User: A phenylalanine ends this target's chain and lies within the site where an antibody Fv is modelled. The target is egalitarian protein homolog isoform X5 from Mytilus californianus, possibly just one domain of it.

Target: MAAKYDGAGEQNKQTKNYILISSNEEAKELFKRIDTNKHNIATLGLDVEAVELGSSWKGVVSIVQIKIQDKPPYLIDIYGSKIDLKATLFNDIMKSEEIEKVIHDPRNDSSMLYETYKTEMRNVFDTQVDRNF

Starting Fv: VH: EVKLQESGPGLVAPSQSLSITCTVSGFSLTDYRVNWVRQPPGKGLEWLGMILYSGSTYYNSALKSRLSISKDNSKSQVFLKMNSLQTDDTARYYCARGRRHTYRTGLAYWGQGTSVTVSS VL: DIELTQSPASLAVSLGQRATISCRASKSLNVFGYDSLFWYQQKPGQPPKLLIYLASKLESGVPDRFWGSGSGTDFTLNIHPVEEEDAATYYCQHAFPRTATFGAGTKLEIK

Predicted complex (target, then binder):
């Protein structure tokens, strides 16, 4: 993949819609940065994607998307890259009462994260429920 | 029933410190944040700060060098302390809470406020 | 720091007419798709009463003759029809996760 006008040097200037996290080391570093900068990061967007495998009755978490204001979303490739969020600060951040998590469907996302990683979220704004209080 | 009630000294001399207590009932301070707001006589509302359920505090930037908010979860009390009082700190002081733990629901529950006069 | 500018500072409206109160923010109040802007009513000798949250959502128990509109930096509170009990001062407020600011207030009188 190269830019039309330039070789390898120009291809790195293309703007992506996301930042892919595809290793445990990258995931650890992401959540460490979030934790280190928590006085500057008051709100995270959170989405969870799942895939169903065959006739299985439960989906498997495939992607966790993290959005920080004014940055492209981070896509964490859980299933494809075999990322273990339990080995990161993910649980600490999800349980943090000081960082708001904004999610579209918290019951589905929260249940999947709890069953997979035994993490509970605190300080959640559910855009489906809380907007019509 | 959710209830907040402020109590304070009424009259305080300039340069002294103000201490106000917000006593809450009907909810746990480990589940909700509490905000402090004041209103000088005949003037508008001024947000002072808040304490999160975790105990973290945030303050109005213009006043933060003089403010301290703390709480005692077991006594259901939130404390506001303000140092170096001046006459323009004369106001009614309120504590208030949102309907839910999120700030996005606004301040649905208010105490009646307590009057503080800073005068010689 | 975000500044809120309310206008007008006061207005007088006849019974049954519409009152429109404006609140302008120095920066966008949108946080992940929602405007964190609130409206309060305060009558003399009483604490403020929440009317509107998230710019346009009506707080429980508030009559639907109150309604909020706007987005981003420009917001309005509308009262129609105005009734005698609506004589009060109205405040807008923004809140972010770790800070909040009130507008200066708008006094509504019934002529």
């Amino acid at each position: 993949m190269a830019a039309k006008y330039d070789g390898a040097g120009e291809q790195n200037k293309q703007t992506k819609n996301y930042i892919l996290i595809s290793s445990n080391e990258e995931a650890k570093e992401l959540f460490k940065r979030i934790d280190t900068n928590k006085h500057n990061i008051a709100t995270l967007g959170l989405d969870v994607e799942a895939v169903e495998l065959g006739s299985s009755w439960k989906g498997v978490v495939s992607i966790v998307q993290i959005k920080i204001q004014d940055k492209p979303p981070y896509l964490i490739d859980i299933y494809g890259s075999k990322i273990d969020l339990k080995a990161t600060l993910f649980n600490d951040i999800m349980k943090s009462e000081e960082i708001e998590k904004v999610i579209h469907d918290p019951r589905n996302d929260s249940s999947m994260l709890y069953e997979t990683y035994k993490t509970e979220m605190r300080n959640v704004f559910d855009t489906q429920v809380d907007r019509n209080f | 029933e959710v209830k907040l009630q402020e109590s304070g000294p009424g009259l305080v001399a300039p340069s002294q410190s103000l201490s106000i207590t917000c006593t809450v009932s009907g909810f746990s301070l480990t589940d909700y944040r509490v905000n402090w707001v004041r209103q000088p006589p005949g003037k508008g509302l001024e947000w002072l700060g808040m304490i999160l359920y975790s105990g973290s505090t945030y303050y109005n930037s213009a006043l933060k060098s003089r403010l301290s908010i703390s709480k005692d979860n077991s006594k259901s009390q939130v404390f506001l302390k303000m140092n170096s009082l001046q006459t323009d700190d004369t106001a009614r002081y309120y504590c208030a809470r949102g309907r839910r733990h999120t700030y996005r629901t606004g301040l649905a529950y208010w105490g009646q406020g307590t009057s503080v006069t800073v005068s010689s | 720091d975000i500044e809120l500018t309310q206008s007008p500072a006061s207005l007088a409206v006849s019974l049954g007419q519409r009152a429109t109160i404006s609140c302008r923010a120095s920066k966008s109040l949108n946080v992940f798709g929602y405007d964190s802007l609130f409206w309060y009513q305060q009558k003399p000798g009483q604490p403020p009463k929440l009317l509107i949250y998230l710019a346009s959502k009506l707080e429980s128990g508030v009559p639907d003759r109150f309604w909020g509109s706007g987005s981003g930096t420009d917001f309005t509170l509308n009262i129609h029809p105005v009734e005698e009990e609506d004589a009060a001062t109205y405040y807008c407020q923004h809140a972010f996760p770790r800070t909040a600011t009130f507008g200066a207030g708008t006094k509504l009188e019934i002529k």

How do they meet?

Model: The structures and binding changes described here are all computed, and none is measured. Numbering runs sequentially along each chain, and antibody residues are marked heavy or light.

That phenylalanine, target Phe133, rests against CDR-H3 and light Tyr53. Heavy Tyr103 and Arg104 meet target Glu100, CDR-H2 faces target Glu97 and Glu98, and CDR-L1 lies across the target's strands.

User: With threonine in place of light Phe32, is the mutant a stronger or weaker binder than the start?

Model: A far weaker one, by prediction. The CDR-L1 ring lies against target Thr43, Leu44, Gly45, Lys67, Gln69 and Val102. Short, branched threonine may not reach across this patch, though the mutant cannot be placed reliably. The start remains the current lead.

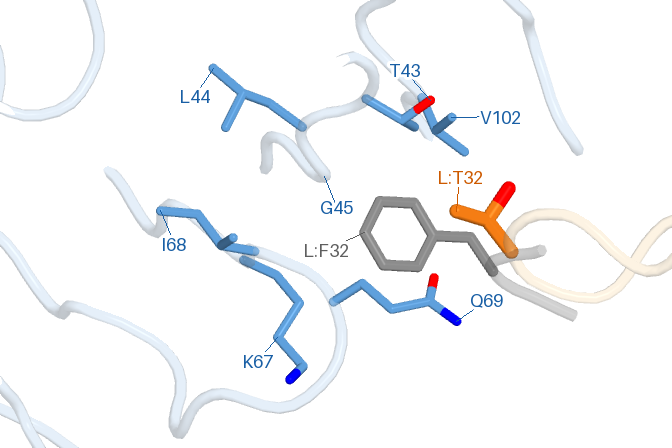
Threonine (new, orange) in place of light Phe32 (old, gray), with target residues in blue, including Thr43, Lys67 and Val102. Throughout, dashed lines are the polar contacts of just the one model drawn; the discussion ignores those that don't recur across predictions.

User: Is asparagine in place of heavy Tyr53, with phenylalanine in place of light Tyr53, an improvement?

Model: No, it is predicted to be on par, so neither swap stays. In CDR-H2, asparagine adds a hydrogen bond to target Glu97 while heavy Ser54 loses one, perhaps an even trade. In the light framework, phenylalanine lacks the hydroxyl and gives up tyrosine's bond and packing with target Phe133.

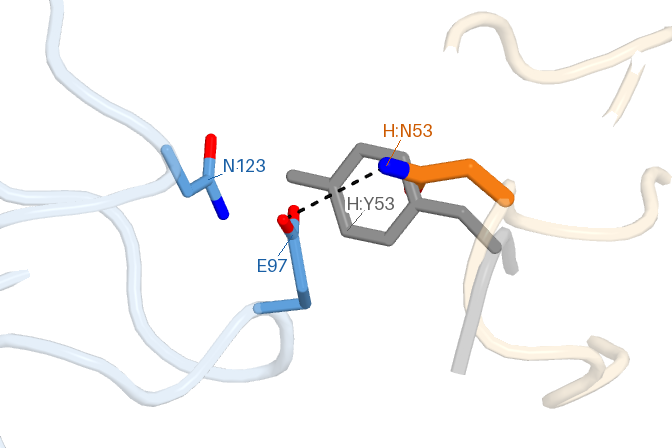
Asparagine in place of heavy Tyr53, near target Glu97 and Asn123.

User: Is phenylalanine in place of heavy Tyr53, plus glutamine in place of heavy Arg104, favourable or unfavourable?

Model: Unfavourable for predicted binding, and both are dropped. The tyrosine touches target Glu97, while the CDR-H3 arginine forms a salt bridge with target Glu100 and leans on Phe125. Losing the charge is a plausible cause, but the swaps come together and the new structure is uncertain.

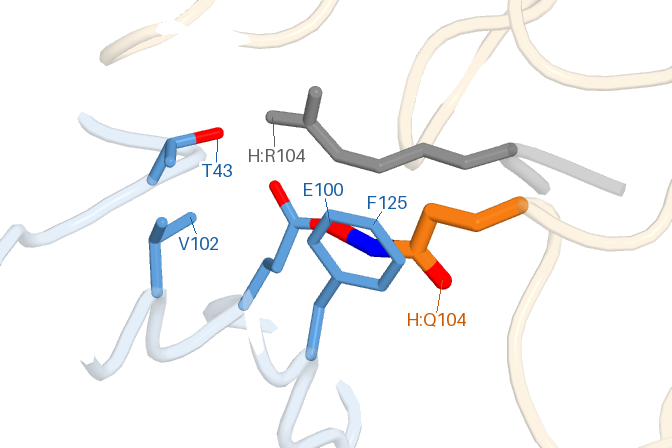
Glutamine in place of heavy Arg104, near target Glu100 and Phe125.

User: Does the antibody attach better with proline in place of heavy Tyr58 and phenylalanine in place of heavy Tyr103?

Model: No, it is expected to attach about as before, so the current lead stands. Proline removes a faint CDR-H2 contact with target Glu98. In CDR-H3, phenylalanine still meets target Glu100, without the hydrogen bond. Light Arg98 trades several contacts for a salt bridge to target Glu98, which may compensate.

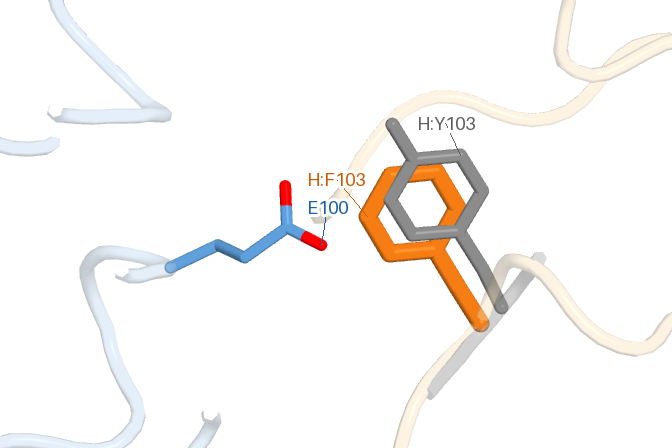
Phenylalanine in place of heavy Tyr103, beside target Glu100.

User: Does glutamine in place of light Phe32 give a stronger binder or a weaker one?

Model: A stronger one in the predictions, and it becomes the current lead. Glutamine keeps the packing against target Thr43, Leu44 and Val102 and hydrogen-bonds to the backbone of Gly45 and Lys67. The backbones of light Gln32 and Asn30 also bond to target Gln69. The patch seems to reward reach combined with polarity: phenylalanine lacks the polar tip, and threonine the length.

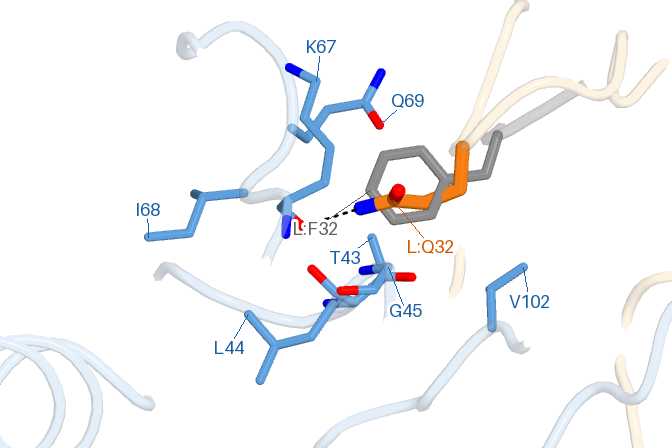
Glutamine in place of light Phe32, near target Thr43, Gly45, Lys67 and Gln69.

User: Does histidine in place of heavy Tyr53 improve on that?

Model: No, computed binding is level, and tyrosine stays. Both rings rest on target Glu97. Histidine hydrogen-bonds to it but loses tyrosine's bond to the backbone of target Asn123, while light Arg98 loses its bond to target Ile41.

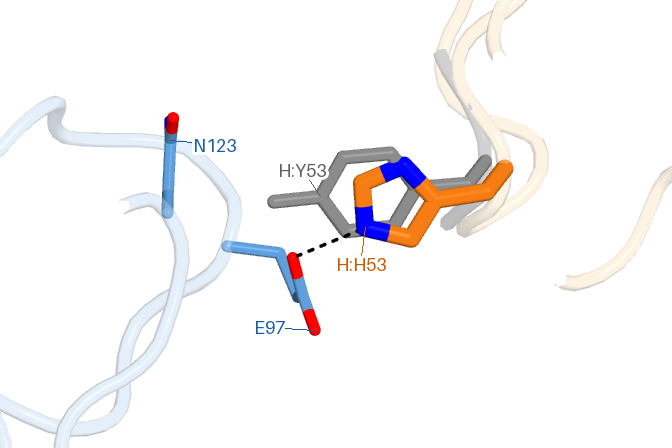
Histidine in place of heavy Tyr53, near target Glu97 and Asn123.

User: Is aspartate in place of light Pro97 favourable or unfavourable?

Model: Unfavourable, as modelled, so proline stays. This CDR-L3 ring sits against target Ala42 and Thr43. Aspartate exchanges that packing for a hydrogen bond to target Asn123, and light Arg98 lets go of target Ile41. A negative charge may also sit poorly near the target's glutamates.

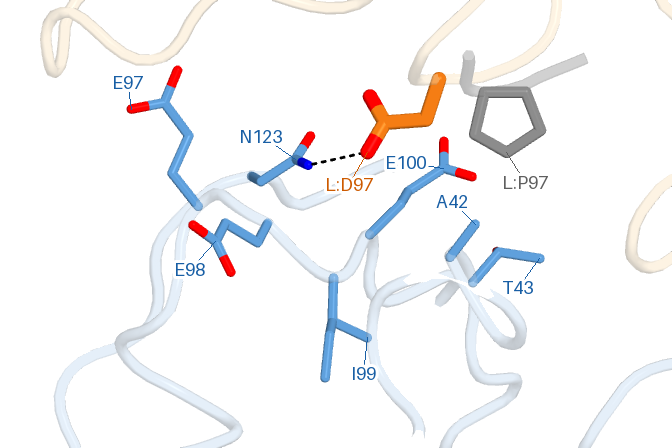
Aspartate in place of light Pro97, near target Ala42, Thr43, Glu100 and Asn123.

User: With aspartate in place of heavy Gly55 and threonine in place of light Ser36, does it attach better?

Model: Yes, it is predicted to attach better, and both swaps join the current lead. Neither position, in CDR-H2 and CDR-L1 respectively, touches the target consistently before or after. Heavy Arg100 even loses contact with target Phe133, and light Arg98 its bond to target Ile41, so the contacts leave this gain unexplained.

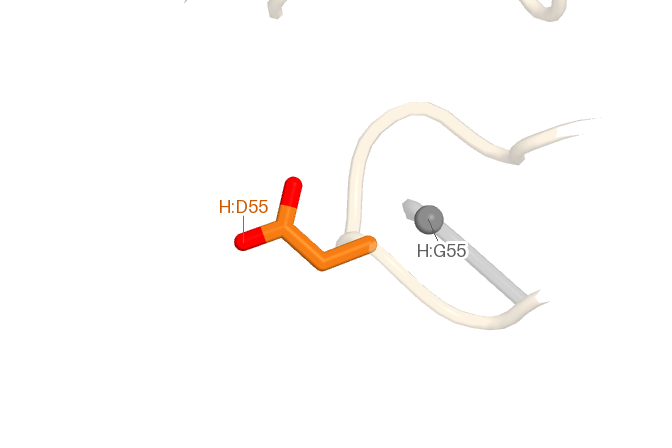
Aspartate in place of heavy Gly55, with no target residue close enough to show.

User: Is the binder stronger or weaker with histidine in place of heavy Arg33 and glycine in place of light Lys57?

Model: Much weaker, by prediction, and neither is kept. The CDR-H1 arginine only grazes target Asn123, and the CDR-L2 lysine makes no lasting contact. With no dependable structure for the mutant, contacts explain little, though removing positive charge might matter at an acidic site.

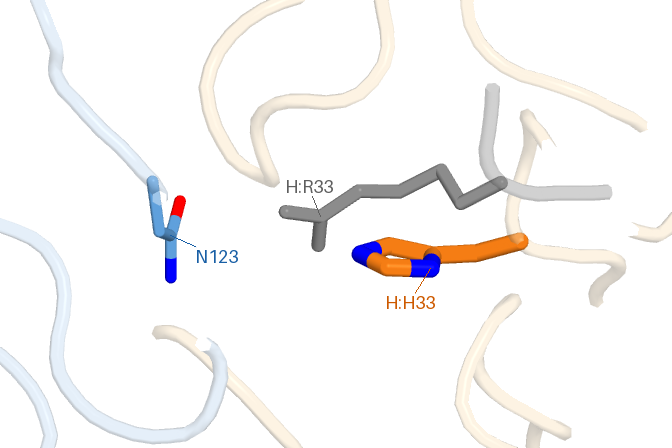
Histidine in place of heavy Arg33, near target Asn123.

User: Is asparagine in place of both heavy Leu52 and heavy Tyr58 an improvement?

Model: No, it is a predicted step backward and is set aside. Leucine's packing against target Glu97 dwindles, and tyrosine's slight touch on Glu98 disappears. Heavy Ser54 loses some hold on target Glu97, and light Gln32 a bond to target Thr43. Together the swaps may loosen CDR-H2.

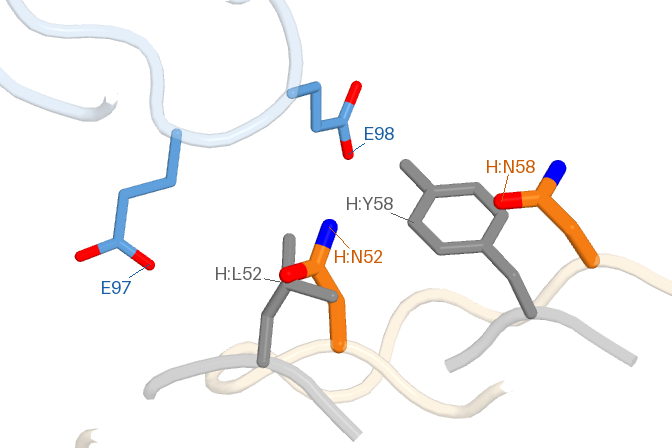
Asparagine in place of heavy Leu52 and Tyr58, near target Glu97 and Glu98.

User: Is phenylalanine in place of light Gln32 favourable in the current lead?

Model: It is strongly unfavourable for computed binding, so glutamine remains. The ring recovers its original packing but cannot make glutamine's hydrogen bonds to the backbone of target Thr43, Gly45 and Lys67. The loop's bonds to target Gln69 go too. This suggests that the backbone here needs a polar partner as well as cover.

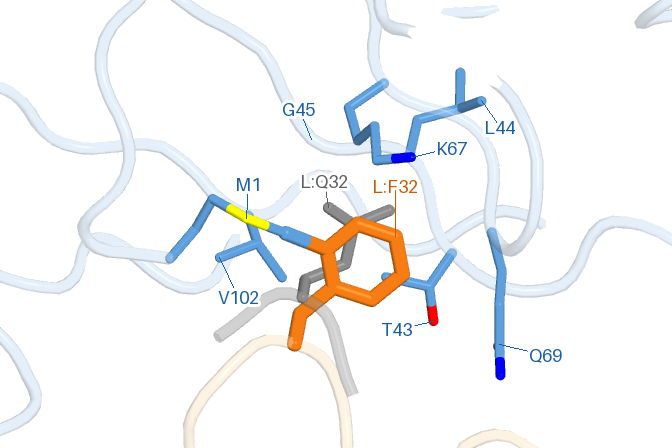
Phenylalanine in place of light Gln32, near target Thr43, Gly45, Lys67 and Gln69.

User: Does leucine in place of heavy Tyr53 make it attach better?

Model: No, modelled attachment is much the same, and the swap is not adopted. Leucine still rests on target Glu97 and bonds to it through its own backbone, but the bond to target Asn123 goes. New contacts from heavy Tyr58 and His101 may offset that. An aromatic ring appears optional here.

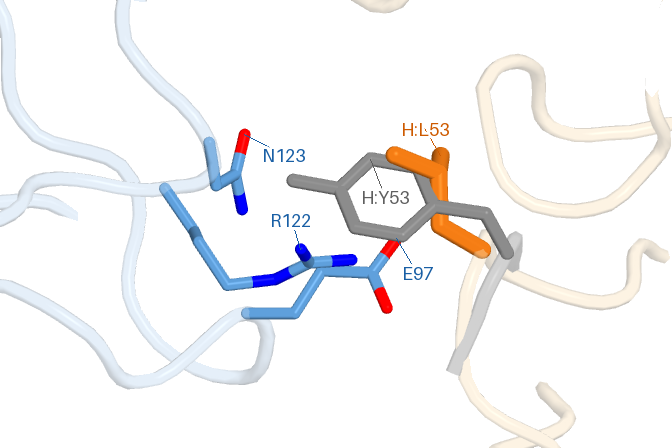
Leucine in place of heavy Tyr53, near target Glu97, Arg122 and Asn123.

User: Take threonine in place of heavy Ser54 and glycine in place of light Pro97. Stronger or weaker?

Model: Far weaker in the predictions, so both are discarded. Serine hydrogen-bonds to target Glu97, whereas threonine merely brushes Glu98. Glycine gives up nearly all of proline's packing with target Ala42 and Thr43, and light Gln32 loses its bond to that threonine. Added bulk in CDR-H2, added flexibility in CDR-L3, or both could be responsible.

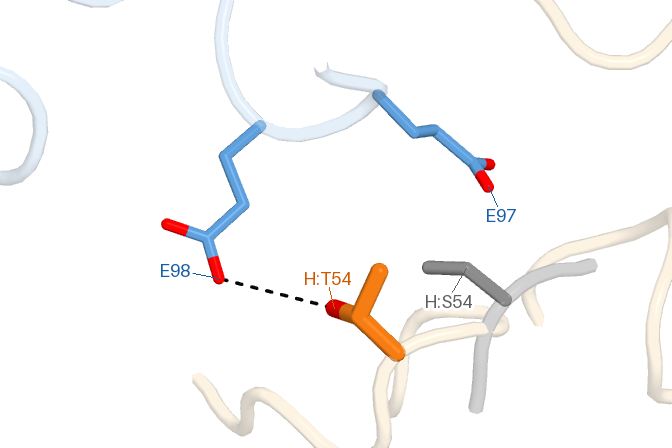
Threonine in place of heavy Ser54, near target Glu97 and Glu98.

User: Is arginine in place of light Val31 an improvement?

Model: No, it is predicted to be a large step backward, and valine stays. Valine only skims target Thr43 and Gln69, and the mutant has no trustworthy placement. A long, charged side chain might disturb CDR-L1 beside light Gln32, but the contacts cannot confirm it.

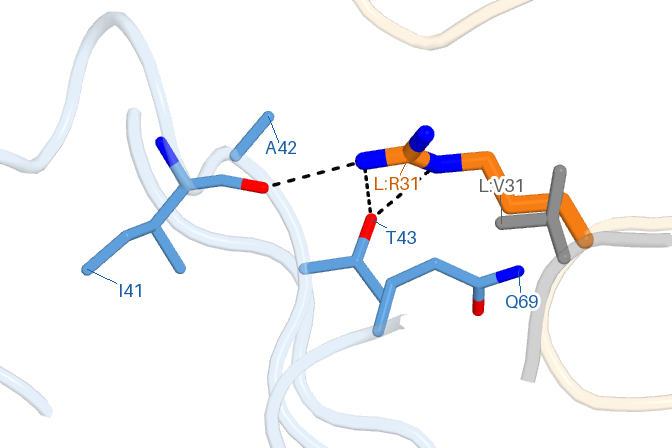
Arginine in place of light Val31, near target Ile41, Ala42, Thr43 and Gln69.

User: Is isoleucine in place of light Asn30, with phenylalanine in place of light Leu54, favourable or unfavourable?

Model: Favourable for predicted binding, and both enter the current lead. Isoleucine keeps the CDR-L1 bond to target Gln69, which uses the antibody's backbone. In CDR-L2, leucine hardly reaches target Phe125, while the larger ring settles against Phe125 and Asp130. Heavy Arg100 regains target Phe133, although heavy Ser54 and light Gln32 lose some hydrogen bonding. Aromatic packing is a plausible reason, but neither swap is tested alone.

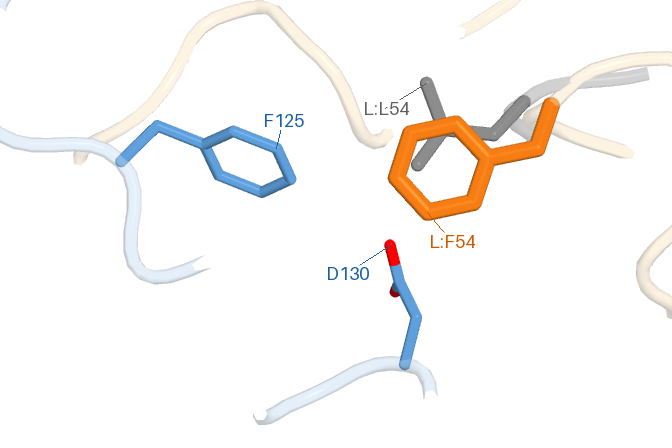
Phenylalanine in place of light Leu54, beside target Phe125 and Asp130.

User: Does it attach better with histidine in place of heavy Arg104?

Model: No, it is expected to attach far less well, so arginine stays. Arginine pairs with target Glu100 and lies against Phe125. The mutant's contacts are uncertain, but histidine is shorter and mostly neutral, so it probably cannot keep the salt bridge. The earlier loss with glutamine here fits that reading.

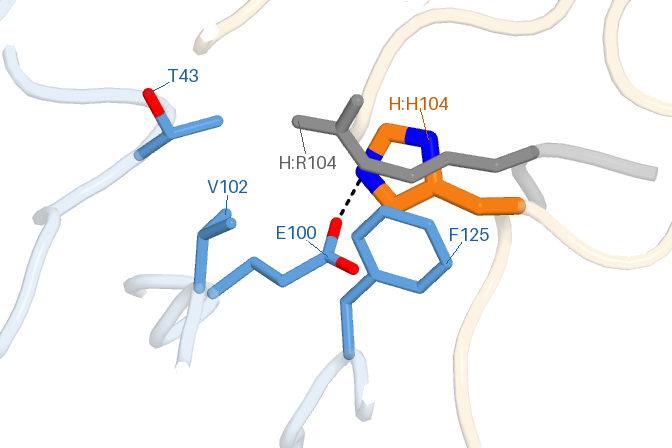
Histidine in place of heavy Arg104, near target Glu100 and Phe125.

User: Which design is best overall?

Model: The one carrying heavy Asp55 and light Ile30, Gln32, Thr36 and Phe54. It is predicted to bind far better than the start, with a confidently modelled interface.

Final Fv: VH: EVKLQESGPGLVAPSQSLSITCTVSGFSLTDYRVNWVRQPPGKGLEWLGMILYSDSTYYNSALKSRLSISKDNSKSQVFLKMNSLQTDDTARYYCARGRRHTYRTGLAYWGQGTSVTVSS VL: DIELTQSPASLAVSLGQRATISCRASKSLIVQGYDTLFWYQQKPGQPPKLLIYFASKLESGVPDRFWGSGSGTDFTLNIHPVEEEDAATYYCQHAFPRTATFGAGTKLEIK

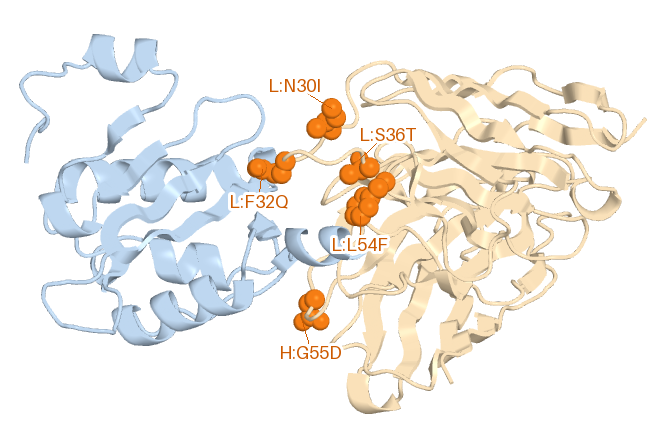
The final complex, with the target pale blue, the antibody pale orange and the changed side chains as orange spheres.

User: What does this target want from a binder?

Model: The predictions favour glutamine at light 32, long enough to pack against the target's strands and able to bond to their backbone, and arginine at heavy 104, reaching target Glu100 and Phe125. They also favour proline at light 97 against target Ala42 and Thr43, next to light Arg98, which bonds to the target's backbone but is never varied.

Paired swaps give less certain support for an aromatic ring at light 54 and for keeping heavy Leu52 and Ser54 around target Glu97. Heavy Asp55 and light Thr36 help as a pair for no evident reason, and heavy 53 tolerates histidine or leucine.

The predictions argue against threonine or phenylalanine at light 32, arginine at light 31, aspartate at light 97, and giving up the long, positive side chain at heavy 104.